A nanobody against the FAD assembly factor SdhE

The starting design is a 123-residue nanobody that lies against the helices of SdhE, an FAD assembly factor from Alphaproteobacteria, using both its CDR loops and its framework. All structures here are generated by a model, and every effect on binding is predicted from them, not measured.

Target sequence: MTDDTEIQRKKLRIRAWRRGFKEADLILGRFADARLDGLSPAEVDDFERLLDENDADIYAWIIGKEPTPDQFDGPVMDALKGFRVDADAAFGDGPKE

Starting design: QVQLVESGGGMVQPGGSLRLSCAASGFTLRNHSMHWVRRAPGKGPEWVSTITGGIDLTYYADSVKGRFTISRDNAKNTLYLQMNSLKPEDTALYYCAKLREGLGLGSRPKVYWGQGTQVTVSS

Predicted starting complex, target first:
Amino acid sequence: MTDDTEIQRKKLRIRAWRRGFKEADLILGRFADARLDGLSPAEVDDFERLLDENDADIYAWIIGKEPTPDQFDGPVMDALKGFRVDADAAFGDGPKE
Amino acid sequence: QVQLVESGGGMVQPGGSLRLSCAASGFTLRNHSMHWVRRAPGKGPEWVSTITGGIDLTYYADSVKGRFTISRDNAKNTLYLQMNSLKPEDTALYYCAKLREGLGLGSRPKVYWGQGTQVTVSS
Repeated sequence: MTDDTEIQRKKLRIRAWRRGFKEADLILGRFADARLDGLSPAEVDDFERLLDENDADIYAWIIGKEPTPDQFDGPVMDALKGFRVDADAAFGDGPKE
Repeated sequence: QVQLVESGGGMVQPGGSLRLSCAASGFTLRNHSMHWVRRAPGKGPEWVSTITGGIDLTYYADSVKGRFTISRDNAKNTLYLQMNSLKPEDTALYYCAKLREGLGLGSRPKVYWGQGTQVTVSS
């Protein structure tokens, strides 16, 4: 059914925010808010598998404190690493003058 | 078209309170995460607070935690920032903000901003 992925996206948007770890919530949640509706079904599945992992591990991979495991090395993880830096820059630029 | 219009700023003494409003149009506030960001004189923008879409989780910068409360009124499509126990260091131009959504993995994140509302805390 075409709506299965849309239901999956709604659930993942909530899951990305409800980690209980402020730094992870802000990265994963903002990423889900900005990107999730634009991901392919395969990328949504990849994001879901990542969110099943331990929050401290996910955060450590994103910030480069620990190497990303091979099974998560791919477009979604690459985008999360870039999104952290680029989202901080987008908020830090502020409104146009 | 997304529009954000802040109001409720003003001059207040230290220890005072203000409530900022952000009227949103072009989207339904309930379903979207919203942010407050401030810019103090001579400083870059500082993230202040976030409320999540759908499930109203709230987050605060350490400098305002316990003094500021983010909330929204979905019927009025309006975001609020209640600011209590104000300090001179809270003096800033306050903006509400929303991340653009639906961007593909290769797109740079973009933010919708309001015009800002000035808060001045001085004796």

Numbering is sequential along each chain, not by an antibody scheme. In CDR2, the binder's T52, L57 and Y59 gather around target W17, and nearby framework D62 forms a salt bridge with target K22. The CDR3 backbone hydrogen-bonds to target A34 and R35, while binder L105 rests among target F31, L39, P75 and A79. Binder P109, V111 and W113 meet the target's C-terminal stretch. Each trial makes substitutions in the best design so far, the incumbent, and is compared with it.

Trial 1 makes H32W and H35W in CDR1, and predicted affinity is lower. Binder H32 has no steady contact, whereas H35 lies against target F91. The variant cannot be placed with confidence, so crowding by the larger rings is only a guess.

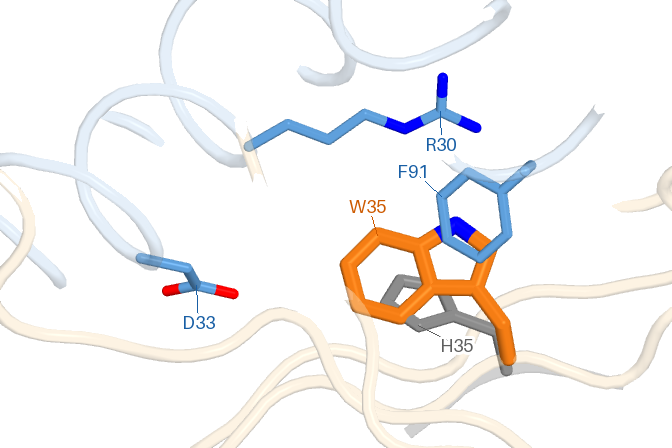
H35W near target R30, D33 and F91, with the old side chain in gray, the new one in orange and target residues in blue. Only one of the repeated predictions is pictured each time, with dashes for its possible hydrogen bonds; only those that persist from model to model count as bonds in the text.

Trial 2 combines T52A in CDR2 with L99D in CDR3 and comes out ahead in the prediction. Alanine keeps the contact with target W17. Aspartate trades leucine's packing against target R30 and F91 for a salt bridge with R30. That charge pairing may explain the gain, though neither substitution is tested alone. Both are carried forward.

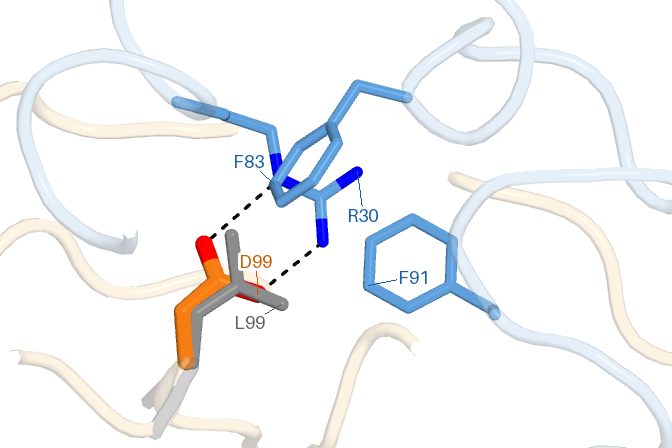
L99D with target R30, F83 and F91.

Trial 3, N31Q in CDR1 with E101N in CDR3, leaves predicted affinity about the same. Binder Q31 only grazes target R13. Asparagine at 101 stays against target A34 and removes a negative charge from beside target D33, but the pair shows no net benefit. The incumbent stays.

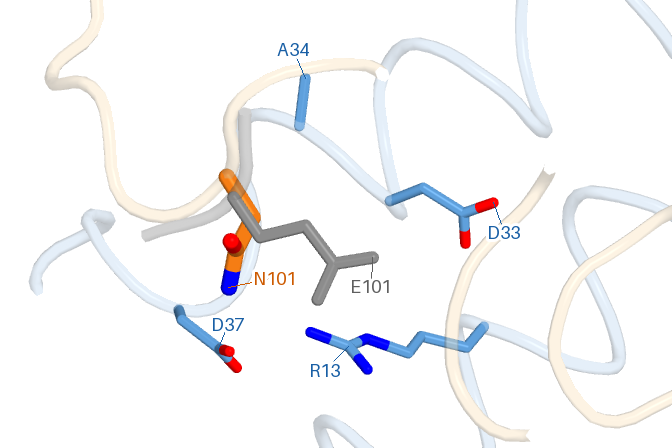
E101N with target R13, D33, A34 and D37.

Trial 4 makes A52V and D99Q, and the variant is more likely to bind, by the model. Valine offers target W17 more nonpolar surface than alanine, and neighbouring binder G53 gains a backbone hydrogen bond to target R13. Glutamine gives up the salt bridge and merely brushes target R30 and its surroundings. The bridge therefore seems dispensable, although the credit cannot be divided between the substitutions. This becomes the incumbent.

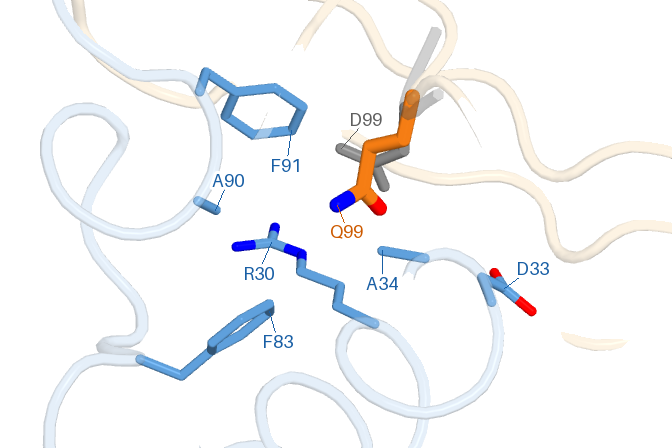
D99Q among target R30, D33, A34, F83, A90 and F91.

Trial 5 puts I55P and Y59F into CDR2, and predicted affinity falls. Proline loses isoleucine's packing against target I14 and W17. Phenylalanine keeps most of tyrosine's ring contacts but, lacking the hydroxyl, loses the hydrogen bonds to target D25 and the W17 backbone. Either loss could be responsible.

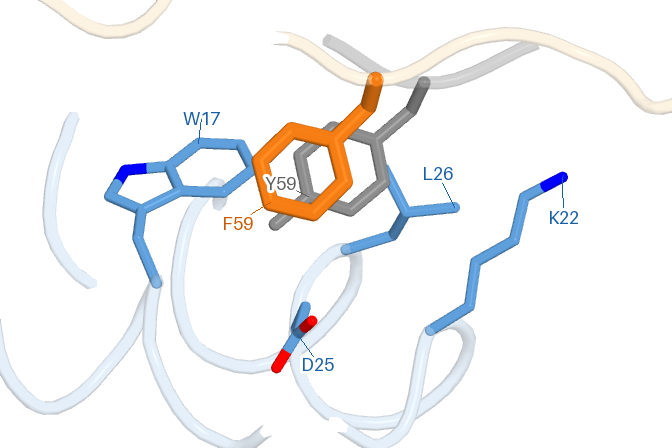
Y59F with target W17, K22, D25 and L26.

Trial 6, Y59P with S107L in CDR3, comes out far behind in the prediction. Binder position 107 keeps its backbone hydrogen bond to target R35. Proline at 59 retains only packing against target W17, and binder Y60 loses its backbone hydrogen bond to target K22. The contacts point to the proline, which removes the aromatic ring and may also distort the strand.

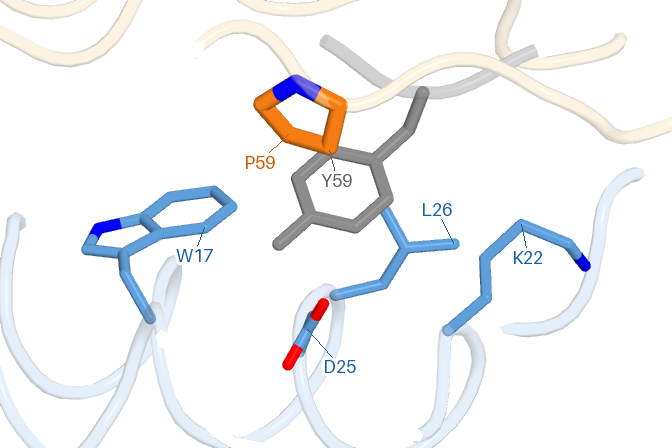
Y59P with target W17, K22, D25 and L26.

Trial 7 pairs Y59I with G102D in CDR3, and the model finds binding less likely. Isoleucine touches target W17 but replaces neither tyrosine's hydrogen bonds nor its reach to target K22, D25 and L26. Binder D102 keeps the backbone bond to target A34, while its neighbour L103 loses its own. Both sites may contribute.

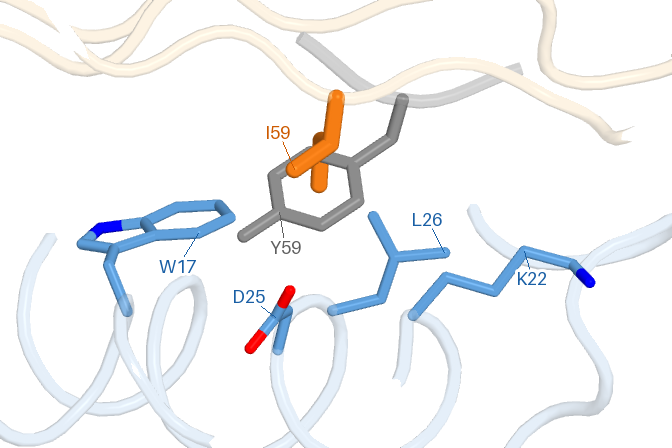
Y59I with target W17, K22, D25 and L26.

Trial 8 makes R108K and P109W in CDR3, and predicted affinity is much higher. In the incumbent both positions only skim target R35, and lysine at 108 does the same. Tryptophan, however, spreads across target F83, D86, A87, A90 and F91, and framework W47 gains a backbone hydrogen bond with target F91. A broad indole ring suits this largely nonpolar helical face, so it is the likelier source of the gain. Both substitutions enter the incumbent.

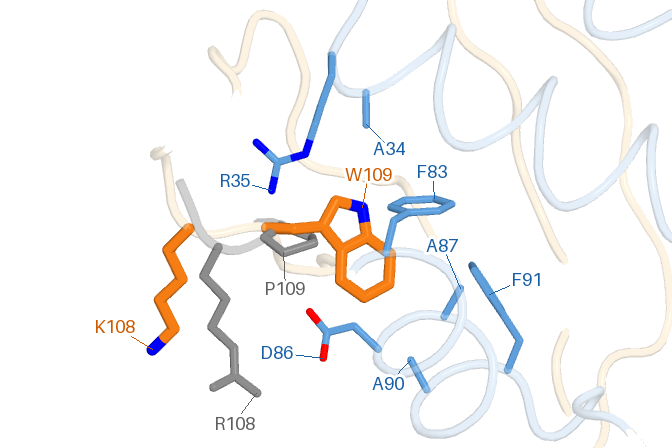
P109W and R108K with target R35, F83, D86, A87, A90 and F91.

Trial 9, Q99L with G102L, is far less likely to bind, by the model. Binder Q99 now hydrogen-bonds to the backbone of target R30, and leucine loses that bond while lying against target R30 and F91. Binder L102 keeps the backbone bond to target A34, but framework W47 loses its bond to target F91. The trial cannot tell the two leucines' effects apart.

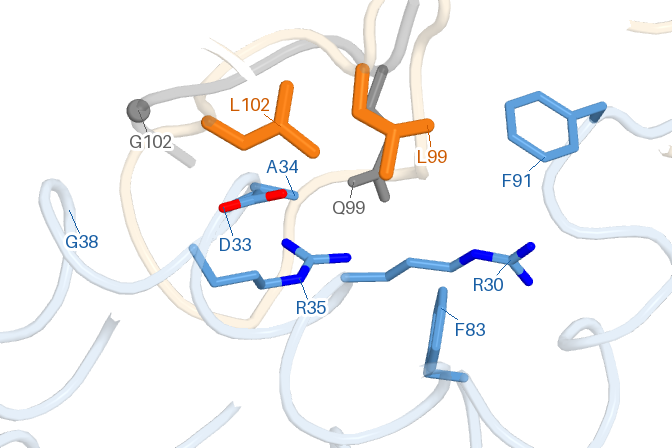
Q99L and G102L with target R30, D33, A34, R35 and F91.

Trial 10 introduces G53E in CDR2 and L103D in CDR3, and predicted affinity drops sharply. Glutamate exchanges a backbone hydrogen bond to target R13 for a salt bridge with it. Aspartate keeps the backbone bond to target A34 but loses leucine's contact with target R35. These changes hardly explain so large a fall, though stripping water from new charges may carry a cost.

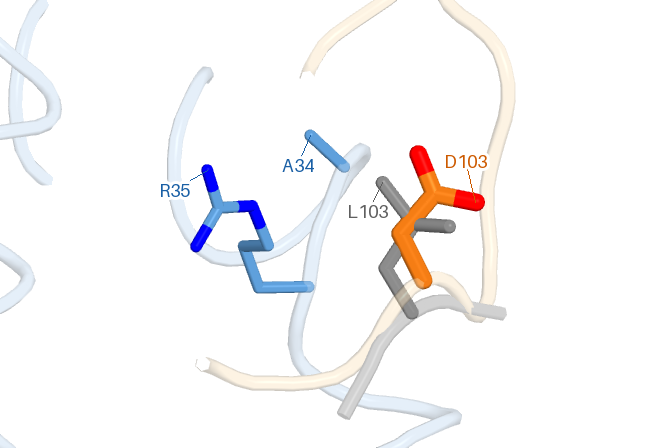
L103D beside target A34 and R35.

Trial 11 makes E101P and W109L and finishes far behind in the prediction. Of the target surface that tryptophan covers, leucine reaches only F83. Proline loses most of glutamate's contact with target D33 and A34, and binder L103 lets go of target A34 and R35. Reduced coverage and a constrained loop are both plausible causes.

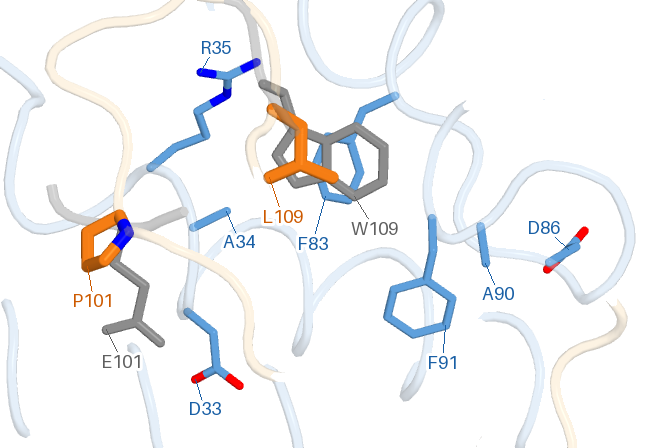
W109L and E101P with target D33, A34, F83, D86, A90 and F91.

Trial 12, Y59M with W109N, gives much lower predicted affinity. Methionine lies against target W17, K22, D25 and L26 but lacks tyrosine's hydrogen bonds. Asparagine hydrogen-bonds to target R35 and touches target F83, giving up the rest of that helical face. Polar bonding is thus lost at one site and nonpolar packing at the other.

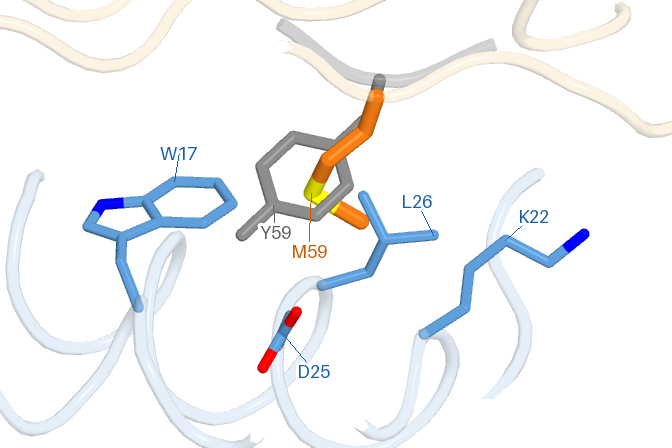
Y59M with target W17, K22, D25 and L26.

Trial 13 combines L103K with W109I and comes out behind in the prediction. Lysine holds the backbone bond to target A34 but no longer rests on target R35, whose charge it shares. Isoleucine covers target F83, D86 and A87, stopping short of A90 and F91. Every smaller replacement for binder W109 covers less, which suggests that breadth matters here.

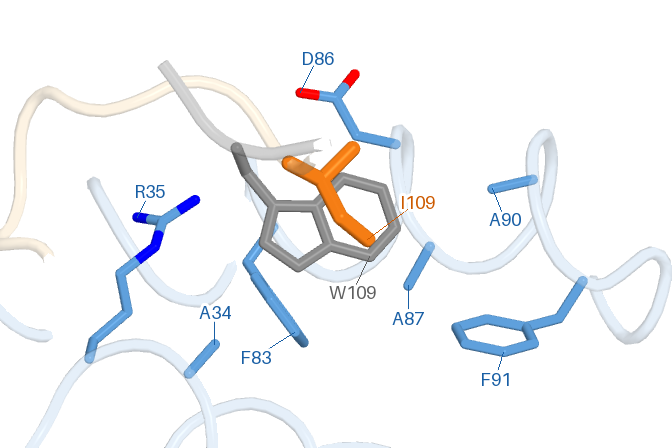
W109I with target F83, D86, A87, A90 and F91.

Trial 14 makes G102L and G104S in CDR3, and by the model binding is much less likely. The backbone bonds to target A34 and R35 survive, and leucine even adds contact with R35. Binder Y59 loses touch with target K22, but the contacts do not explain the size of the loss. The loop may need backbone angles that glycine adopts most easily.

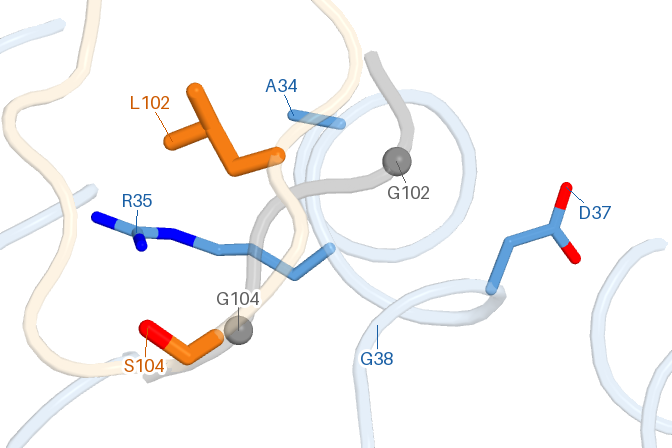
G102L and G104S with target A34, R35, D37 and G38.

Trial 15 joins D56Q in CDR2 to G102L, and predicted affinity is far lower. Binder position 56 loses only a glancing contact with target R18. Leucine still bonds to target A34, while framework W47 loses its backbone bond to target F91. G102L now appears in three large losses with different partners, making it the common suspect, although it is never tested alone.

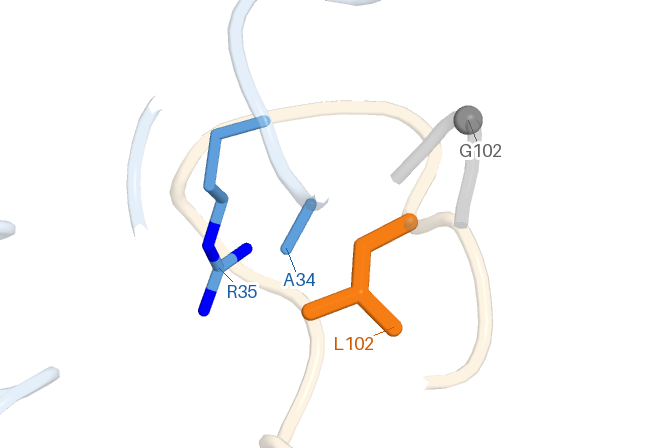
G102L near target A34 and R35, with the old binder laid onto the new pose.

Trial 16, L103E with S107K, comes out about level in the prediction. Both positions keep their backbone bonds, to target A34 and R35 respectively, and glutamate lies against R35 as leucine does. Bonding through the main chain probably leaves some freedom in these side chains. The incumbent is retained.

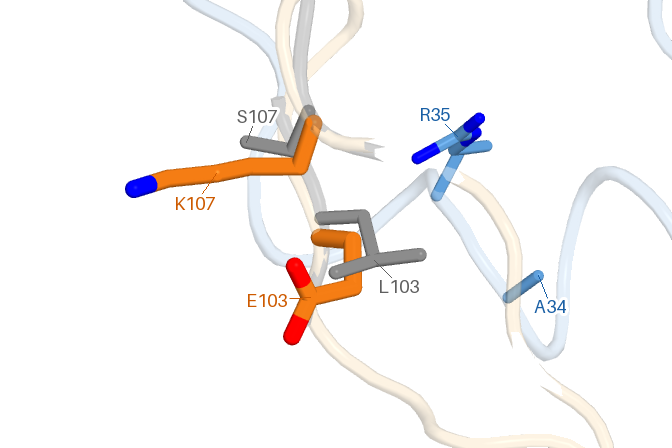
L103E and S107K beside target A34 and R35.

Trial 17 makes G104W and L105K in CDR3 and falls far behind in the prediction. Binder G104 hydrogen-bonds to target R35, and binder L105 nestles among target L39, E43, P75, V76 and A79. Neither replacement keeps a steady contact. Tryptophan may be too bulky for the loop, and a charged lysine is probably ill suited to that mostly nonpolar patch.

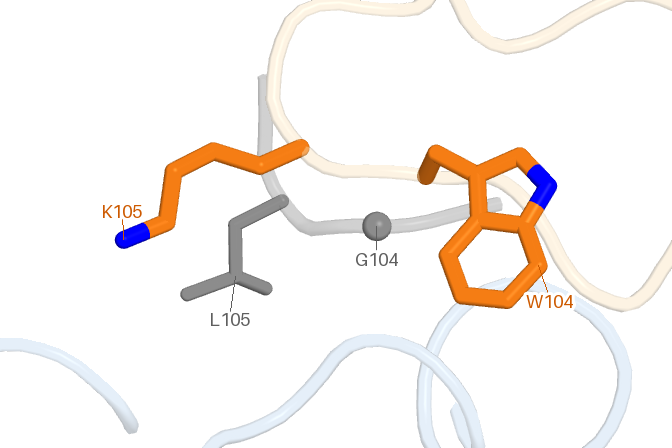
L105K and G104W, with the old binder laid onto the new pose and no target residue close enough to draw.

The best design in the prediction is that of trial 8, which ranks far above the start and has a confidently modelled interface. It differs from the start by T52V, L99Q, R108K and P109W.

Final design: QVQLVESGGGMVQPGGSLRLSCAASGFTLRNHSMHWVRRAPGKGPEWVSTIVGGIDLTYYADSVKGRFTISRDNAKNTLYLQMNSLKPEDTALYYCAKQREGLGLGSKWKVYWGQGTQVTVSS

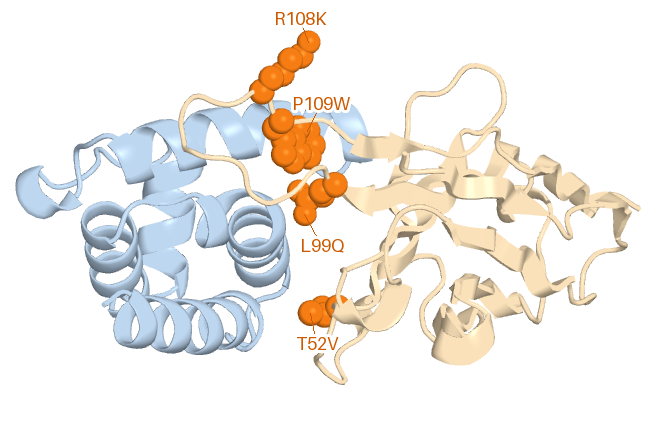
The final complex, with the target in pale blue, the binder in pale orange and side chains that differ from the start as orange spheres.

Against this target, the predictions favor a broad aromatic side chain, tryptophan, at binder position 109 to cover the target helix from F83 to F91. They favor tyrosine at binder 59, whose ring meets target W17 and whose hydroxyl can bond to target D25 and the W17 backbone. The best design also sets valine 52 against target W17, glutamine 99 against the target R30 backbone, and leucine 105 in the nonpolar patch around target L39 and V76. Glycines at binder 102 and 104 are favored where the CDR3 backbone follows target A34 and R35, while 103 and 107 accept at least one charged pair.

The predictions argue against bulk at those glycines, smaller residues at binder 109, loss of the tyrosine at 59, charge at 105, and tryptophans at 32 and 35 together. They also show that a new salt bridge is no guarantee of improvement. Because the substitutions come in pairs, these preferences are inferences, firmest at binder 59, 102 and 109, where several trials agree.